Mutations in a minibinder against a DUF1858 domain-containing protein

The target was a DUF1858 domain-containing protein from Candidatus Beckwithbacteria, possibly a single domain of it: MAKAKTAIKIGRKMNLAELVTVYPELVNVLMEDYGLHCVSCFAAGFDTLEEGAKIHGYDDKDIEKMVKRLNSLVK

The starting design was an 88-residue minibinder: SPSPKEIREAAIFIEMHVDDTIMKSRYRLKQPDPDYDRIIEMIEFTLRMSREYAEEMRVAQSKKAERRASRAIARLEKHLAEVRKLAQ

Predicted structure:
């Protein structure tokens, strides 16, 4: 069981497909807490986290809070 | 082989992916100087994946799921035609 790894910092410009590949445990948070169902979609690799969030109506302040929370969940 | 429930869920899944791609396409089309080639690439990728999943439904002989998936694919094909016209 691998418990320790170098944490990759999550940023608003991070590719959505990469984000959920690196941190599969975040899929449910993104879908259920933030309504970003696109993270499980074929086209996830065409969006950054910021783009996906803006499409779903989040503004820059919302995205900053989201990124902070996501980083806290993977530590 | 997949159960009837799994086949129905796959058809709903295809609808979700089609809806997601159309939403992203429309958002990007509203931006200044849209990158039509990238939008078309995304739509074509989703079409390829959706058709692949729909083949599973044809093999499983679920007429209801096949019709549902076919309707979703048709919506995306229509949208692609519209985007291609805008890109001219």
């Amino acid at each position: 069981m691998a418990k320790a790894k170098t944490a990759i910092k999550i940023g608003r410009k991070m590719n959505l497909a990469e984000l959920v590949t690196v941190y599969p445990e975040l899929v449910n948070v993104l879908m259920e807490d933030y309504g970003l169902h696109c993270v499980s979609c074929f086209a996830a690799g065409f969006d950054t986290l910021e783009e996906g969030a803006k499409i779903h109506g989040y503004d820059d302040k919302d995205i900053e809070k989201m990124v902070k929370r996501l980083n806290s969940l993977v530590k | 082989s997949p159960s009837p429930k799994e086949i129905r869920e796959a058809a709903i899944f295809i609808e979700m992916h089609v809806d997601d791609t159309i939403m992203k396409s429309r958002y990007r089309l509203k931006q200044p100087d849209p990158d039509y080639d990238r939008i078309i690439e995304m739509i074509e990728f989703t079409l390829r994946m959706s058709r692949e999943y729909a083949e599973e439904m044809r093999v499983a002989q679920s007429k209801k799921a096949e019709r549902r998936a076919s309707r979703a694919i048709a919506r995306l094909e229509k949208h692609l035609a519209e985007v291609r016209k805008l890109a001219q």

The site comprised target Cys38, the stretch from Ser40 to Asp47, Glu51, and Lys54 to His56. Cys41, Phe42, Ala43 and Asp47 lay in loops and the rest in helices. The binder faced this surface with helix 1, which included positions 13 to 28, and helix 2, which included positions 38 to 53. All structures and binding outcomes reported here were computed, not measured. Each design was built from the running best, initially the starting design, and compared with it.

Design 1. Introduced into the starting design, R28Q/E41K produced a predicted loss in binding. Binder Arg28 had formed salt bridges with target Asp47 and Glu51 and a hydrogen bond to the Phe46 backbone, while binder Glu41 had rested against Phe46. The variant could not be placed reliably on the target. Either change, or both, may have disturbed the region around Phe46, and neither was kept.

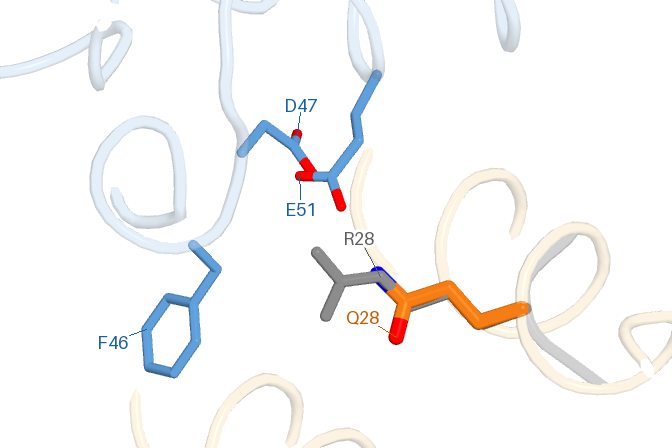
R28Q laid onto the earlier pose near target Phe46, Asp47 and Glu51, with the old side chain gray, the new one orange and target residues blue, as in all close-ups. Throughout, dashed lines are the polar contacts of just the one model drawn; the text follows the consensus of the predictions, so the two can differ.

Design 2. What M16Q/Y27L did was reduce predicted binding. On helix 1, Met16 had no stable contact with the target, whereas Tyr27 lay against target Lys54 and Ile55. The variant's placement was uncertain. Leucine may have covered that patch less well than the aromatic ring, but its effect was not separated from that of M16Q. Both were discarded.

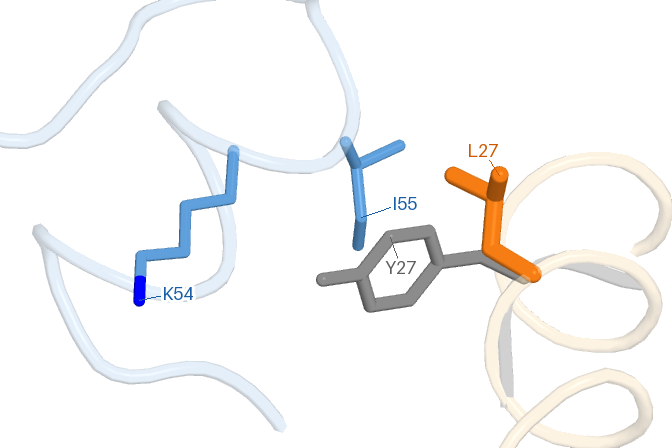
Y27L laid onto the earlier pose beside target Lys54 and Ile55.

Design 3. On a first look, M49Q seemed neutral for predicted binding. Met49 on helix 2 had leaned on target Phe42, and glutamine did the same. The two side chains are similar in length, so reach may have mattered more here than a nonpolar tip. Met49 was retained.

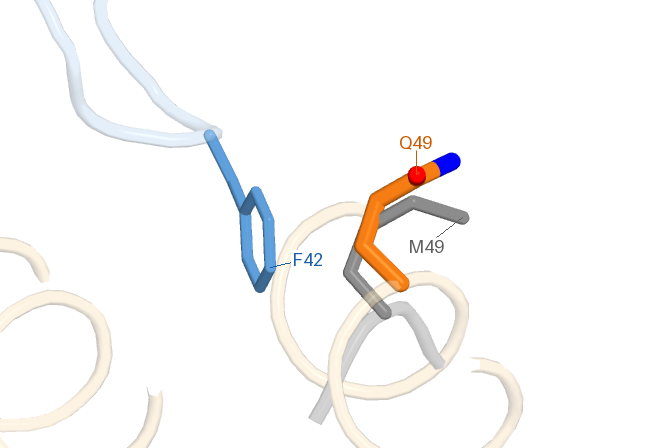
M49Q next to target Phe42.

Design 4. Variant M23F was classed as affinity-preserving in the prediction. Both methionine and phenylalanine at this helix 1 position met target Ile55. The ring apparently supplied an equivalent hydrophobic contact without finding another partner, and the running best was unchanged.

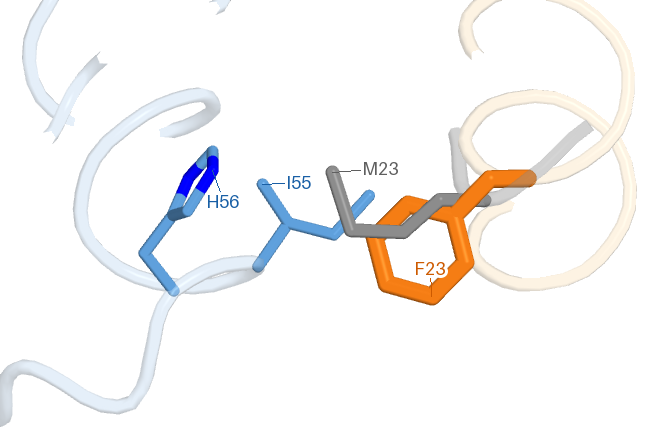
M23F with target Ile55 and His56.

Design 5. With F45D, the modelled association with the target seemed to deteriorate. Phe45 on helix 2 had touched both target Phe42 and Phe46, and the variant had no dependable binding position. Aspartate is short, charged and costly to shield from water, which probably made it a poor substitute between two aromatic rings. It was rejected.

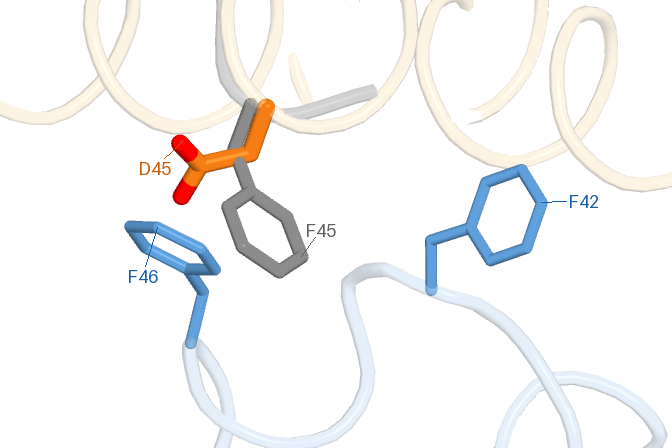
F45D laid onto the earlier pose with target Phe42 and Phe46.

Design 6. Introduced into the running best, M42H/F45I produced a loss in computed binding. Binder Met42 had covered target Ala43 and Phe46, alongside the contacts of binder Phe45 with target Phe42 and Phe46. No reliable complex emerged. A more polar histidine and a smaller, branched isoleucine may have fitted this hydrophobic patch poorly, although their separate effects were unknown. Neither was carried forward.

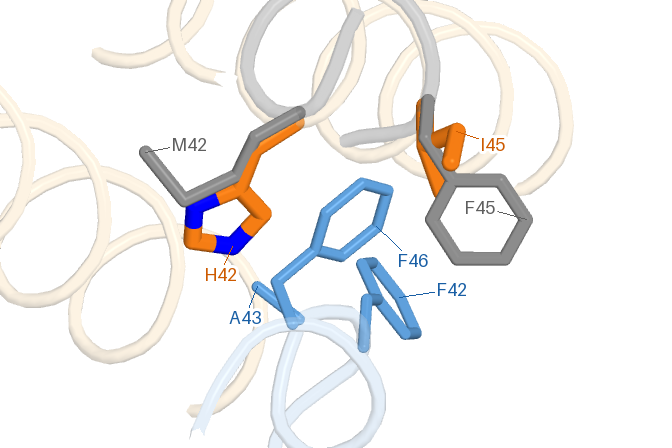
M42H/F45I laid onto the earlier pose with target Phe42, Ala43 and Phe46.

Design 7. What Y53H did was leave predicted binding about as it was. Tyr53 on helix 2 had made no consistent target contact, while histidine reached target Phe42. The added contact brought no evident benefit, and Tyr53 stayed.

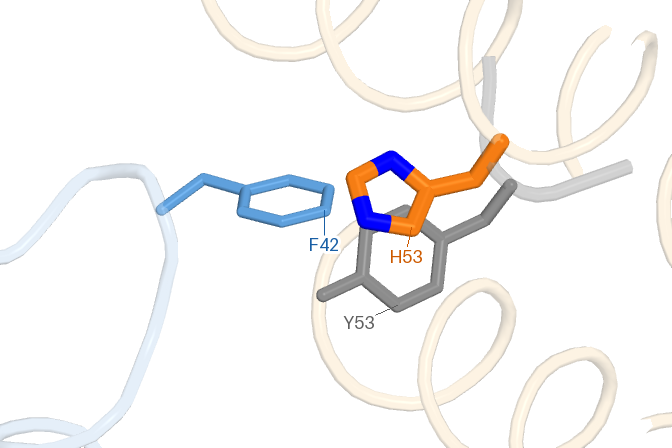
Y53H near target Phe42.

Design 8. At first pass, F13H seemed to help predicted binding. Phe13 on helix 1 had rested on target Phe42, but the smaller, more polar histidine kept no stable contact with the target. The contacts therefore did not explain the gain. This design became the running best, and His13 was carried forward.

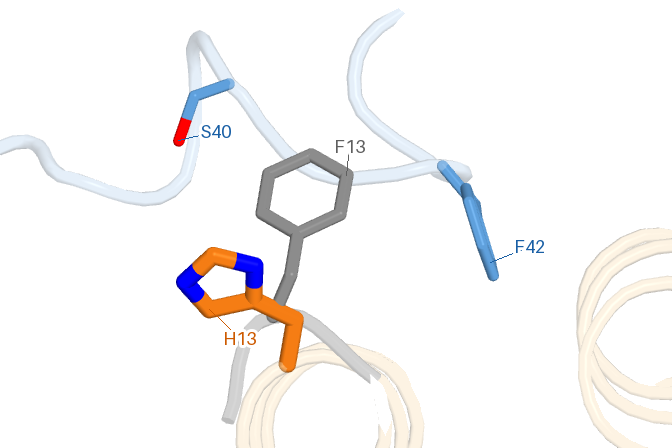
F13H with target Ser40 and Phe42.

Design 9. Variant R28A was predicted to be strongly affinity-lowering. In the running best, Arg28 had hydrogen-bonded to the backbone of target Phe46 and paired with Asp47. With alanine, the binder could not be positioned with confidence. A methyl group presumably could not span the gap from helix 1 to the target, leaving nothing to replace those contacts. The mutation was dropped.

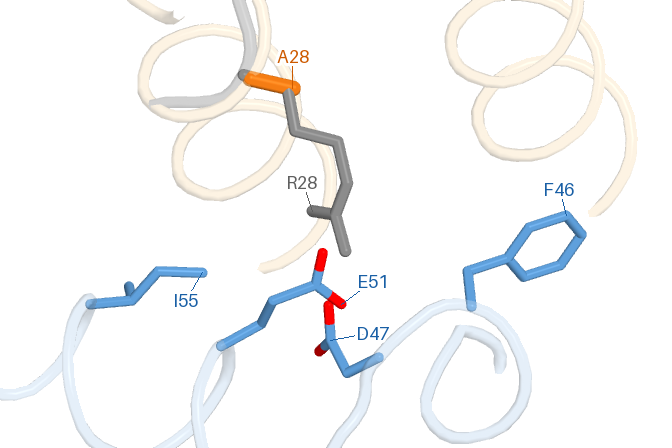
R28A laid onto the earlier pose with target Phe46, Asp47, Glu51 and Ile55.

Design 10. With S50L, the predicted association seemed to hold. Ser50 on helix 2 had only grazed target Phe42, whereas leucine made fuller contact with it. The extra nonpolar bulk was evidently accommodated but offered no clear advantage, so serine remained.

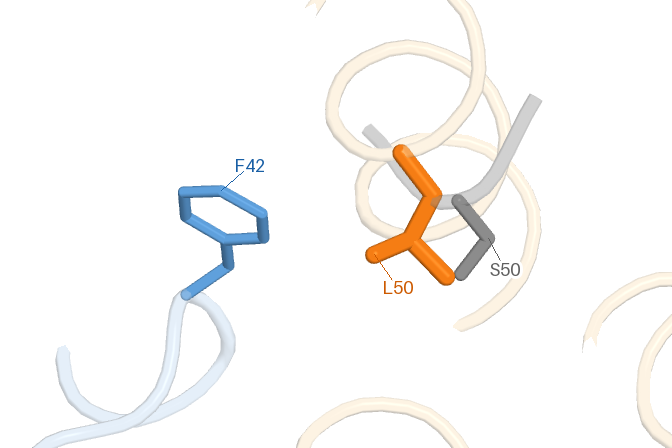
S50L beside target Phe42.

Design 11. Introduced into the running best, H17S/R28W produced a large predicted gain in binding. Ser17 preserved the contacts of His17, lying against target Cys41 and Phe42 and hydrogen-bonding to the Phe42 backbone. Trp28 gave up arginine's salt bridge to target Asp47 and its hydrogen bond to Phe46, and lay against Glu51 instead. Binder His13 also came into contact with target Phe42. Serine may have allowed a closer fit, and tryptophan may have replaced charge pairing with a broad contact surface, but neither could be credited alone. Both joined His13 in the new running best.

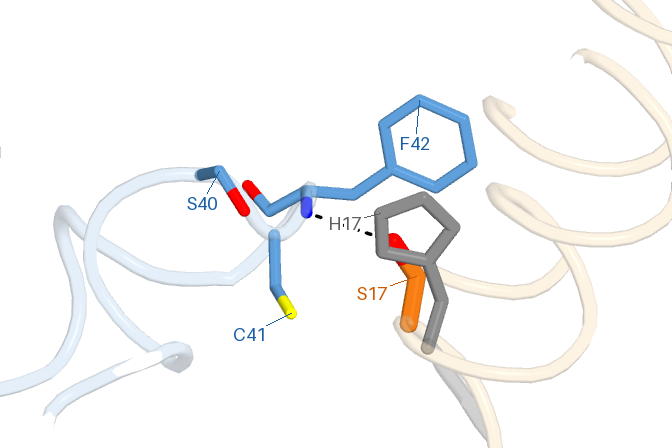
H17S with target Ser40, Cys41 and Phe42.

Design 12. What S50G did was leave modelled binding essentially unchanged. Glycine, like serine, made only marginal contact with target Phe42, and binder Ile14 gained a contact with that ring. The serine hydroxyl thus appeared to contribute little. The mutation was not adopted.

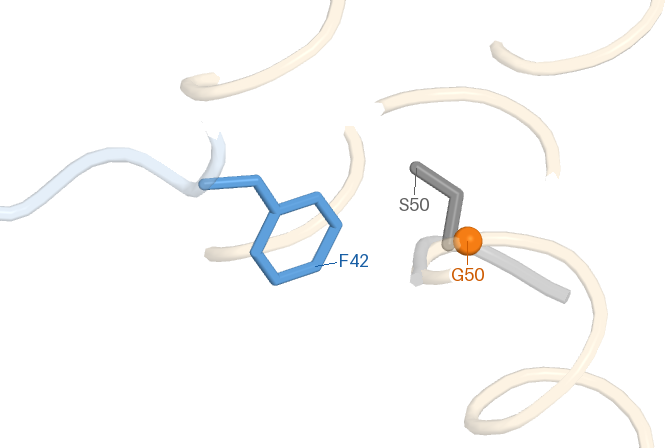
S50G near target Phe42.

Design 13. On a first look, S50V seemed to hurt predicted binding. Valine again only brushed target Phe42. Binder Ile14 gained contact with the ring, while Tyr53, which touched it in the running best, lost contact. Since leucine and glycine had been tolerated, size alone was an unlikely cause. Valine's branching close to the backbone may have disturbed the local packing of helix 2. Ser50 was kept.

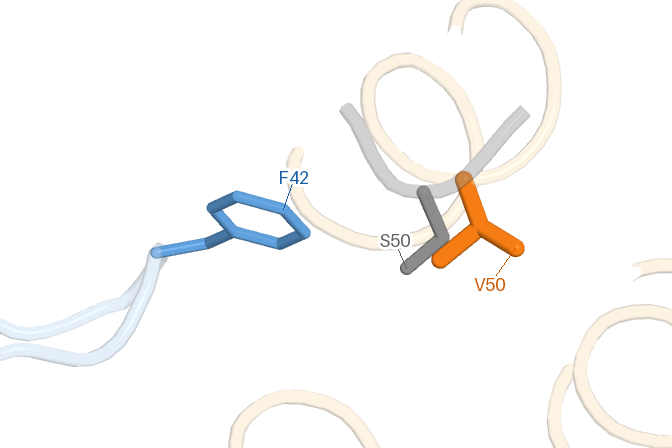
S50V near target Phe42.

Design 14. Variant S50K was classed as sharply affinity-lowering by the prediction. Serine had been at the very edge of contact with target Phe42, and the lysine variant yielded no trustworthy placement. A long, charged side chain may have been hard to accommodate among the largely nonpolar groups around that ring. It was discarded.

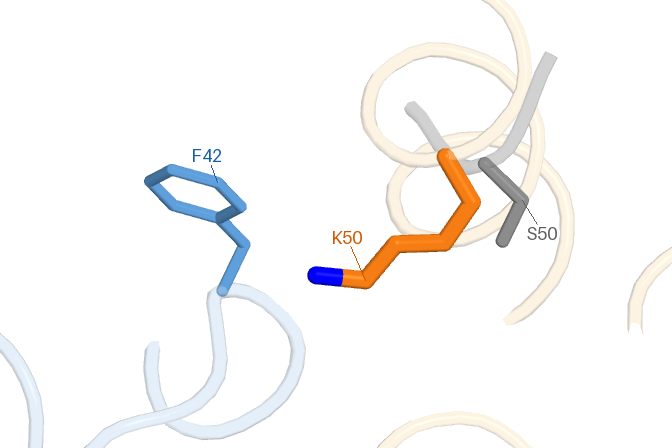
S50K near target Phe42.

Design 15. With S17A, the computed association seemed to deteriorate greatly. Alanine still touched target Phe42, but serine's hydrogen bond to the Phe42 backbone and its contact with Cys41 were gone. The two residues differ only by a hydroxyl, and histidine had made the same bond. A polar group able to engage the loop backbone therefore appeared important, and Ser17 was retained.

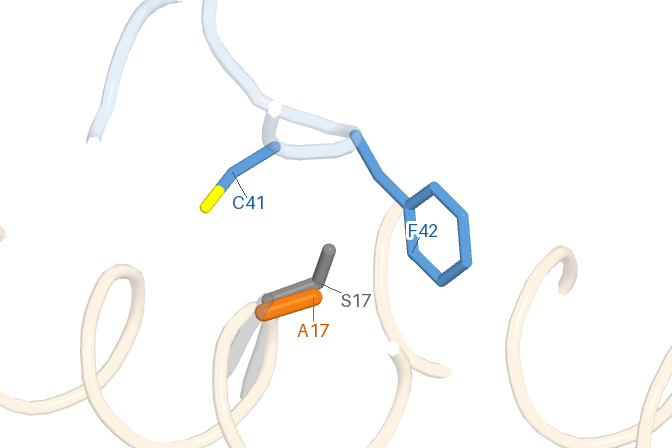
S17A with target Cys41 and Phe42.

Design 16. Introduced into the running best, K24A produced no net change in predicted binding. Lys24 on helix 1 had hydrogen-bonded to the backbone of target Ala43, formed a salt bridge with Asp47, and lain against Asp47 and Ile55. Alanine kept only a faint contact with Ile55, while binder Met16 gained one with target Cys41. That gain may have compensated, or lysine's polar bonds may have barely repaid the cost of shedding water. The running best stood.

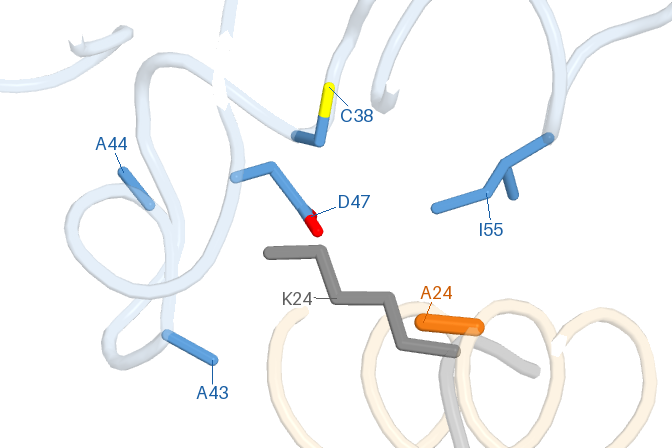
K24A with target Cys38, Ala43, Ala44, Asp47 and Ile55.

Design 17. What T21K/M23R did was reduce predicted binding by a large margin. On helix 1, Thr21 had lightly touched target Ala43, and Met23 had rested on Ile55. The variant's position on the target was unresolved. Long, positively charged side chains were plausibly ill suited to these nonpolar partners, but either mutation could have been responsible. Neither was kept.

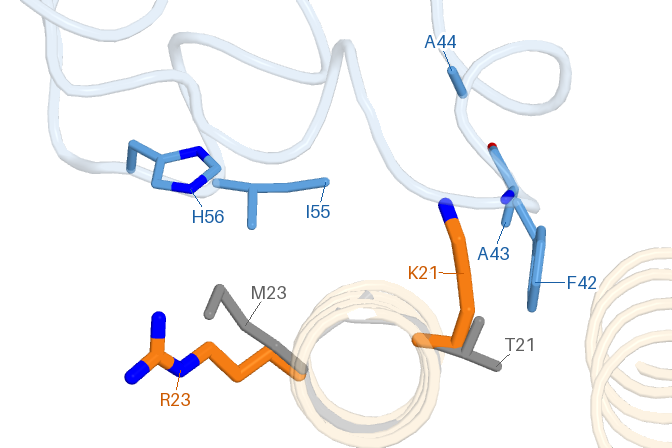
T21K/M23R laid onto the earlier pose with target Phe42, Ala43, Ala44, Ile55 and His56.

Design 18. At first pass, R38W/Y53I seemed neutral for predicted binding. On helix 2, Arg38 had only skimmed target Gly45 and Phe46, whereas tryptophan settled against Phe46. Isoleucine preserved the contact of Tyr53 with target Phe42. Binder Ile14 and Met16 also gained contacts with target Phe42 and Cys38, respectively. The additional contacts gave no net benefit, though opposing effects of the two mutations could not be excluded. The pair was not adopted.

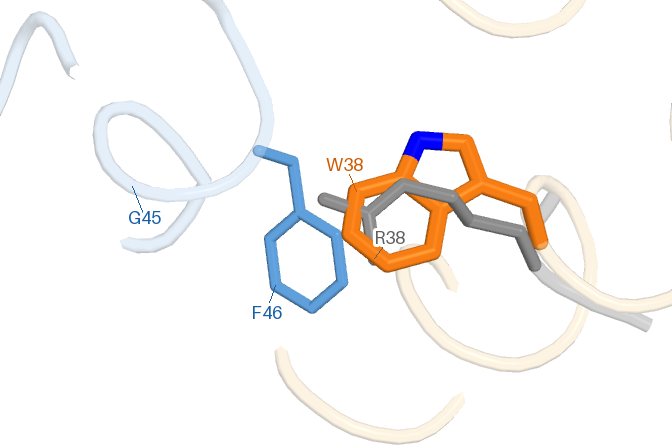
R38W with target Gly45 and Phe46.

The best design overall was design 11, which carried F13H/H17S/R28W and was predicted to bind far better than the start: SPSPKEIREAAIHIEMSVDDTIMKSRYWLKQPDPDYDRIIEMIEFTLRMSREYAEEMRVAQSKKAERRASRAIARLEKHLAEVRKLAQ

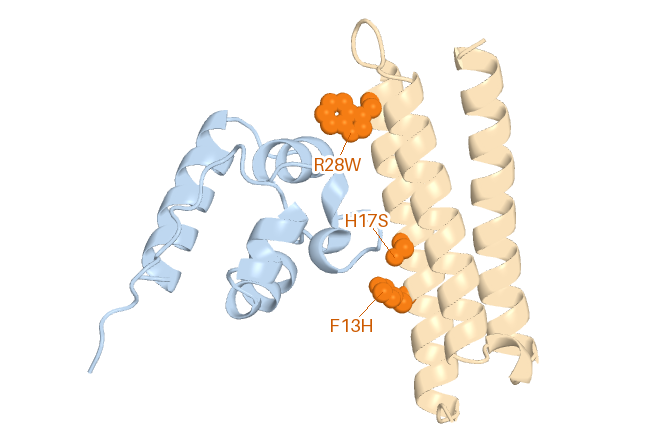
The final complex, with the target pale blue, the binder pale orange and the side chains that differ from the start as orange spheres.

In the confidently modelled final interface, helix 1 ran from target Cys38 and the Cys41–Ala43 loop to Glu51 and Ile55, while helix 2 covered Phe42 and Phe46. The predictions favored a hydrogen-bonding side chain at binder position 17, directed at the target Phe42 backbone. They preferred histidine to phenylalanine at 13, and in the final model His13 touched Phe42 and hydrogen-bonded to the target Ser40 backbone. Position 28 appeared to need a large side chain, with Trp28 against target Glu51 performing best in combination with Ser17.

The predictions also favored keeping binder Phe45 and Met42 over the target's aromatic patch, and a hydrophobic residue at 23, together with Tyr27, against target Ile55. The evidence for Met42 and Tyr27 came only from paired mutations, and Asp20, against target Cys38 and Cys41, was never varied. Binder positions 24, 49 and 53 tolerated the substitutions tried, and added contact with target Phe42 was not in itself an advantage. The changes to avoid, according to the predictions, were alanine at 17 or 28, aspartate at 45, valine or lysine at 50, and the pair of positive charges at 21 and 23.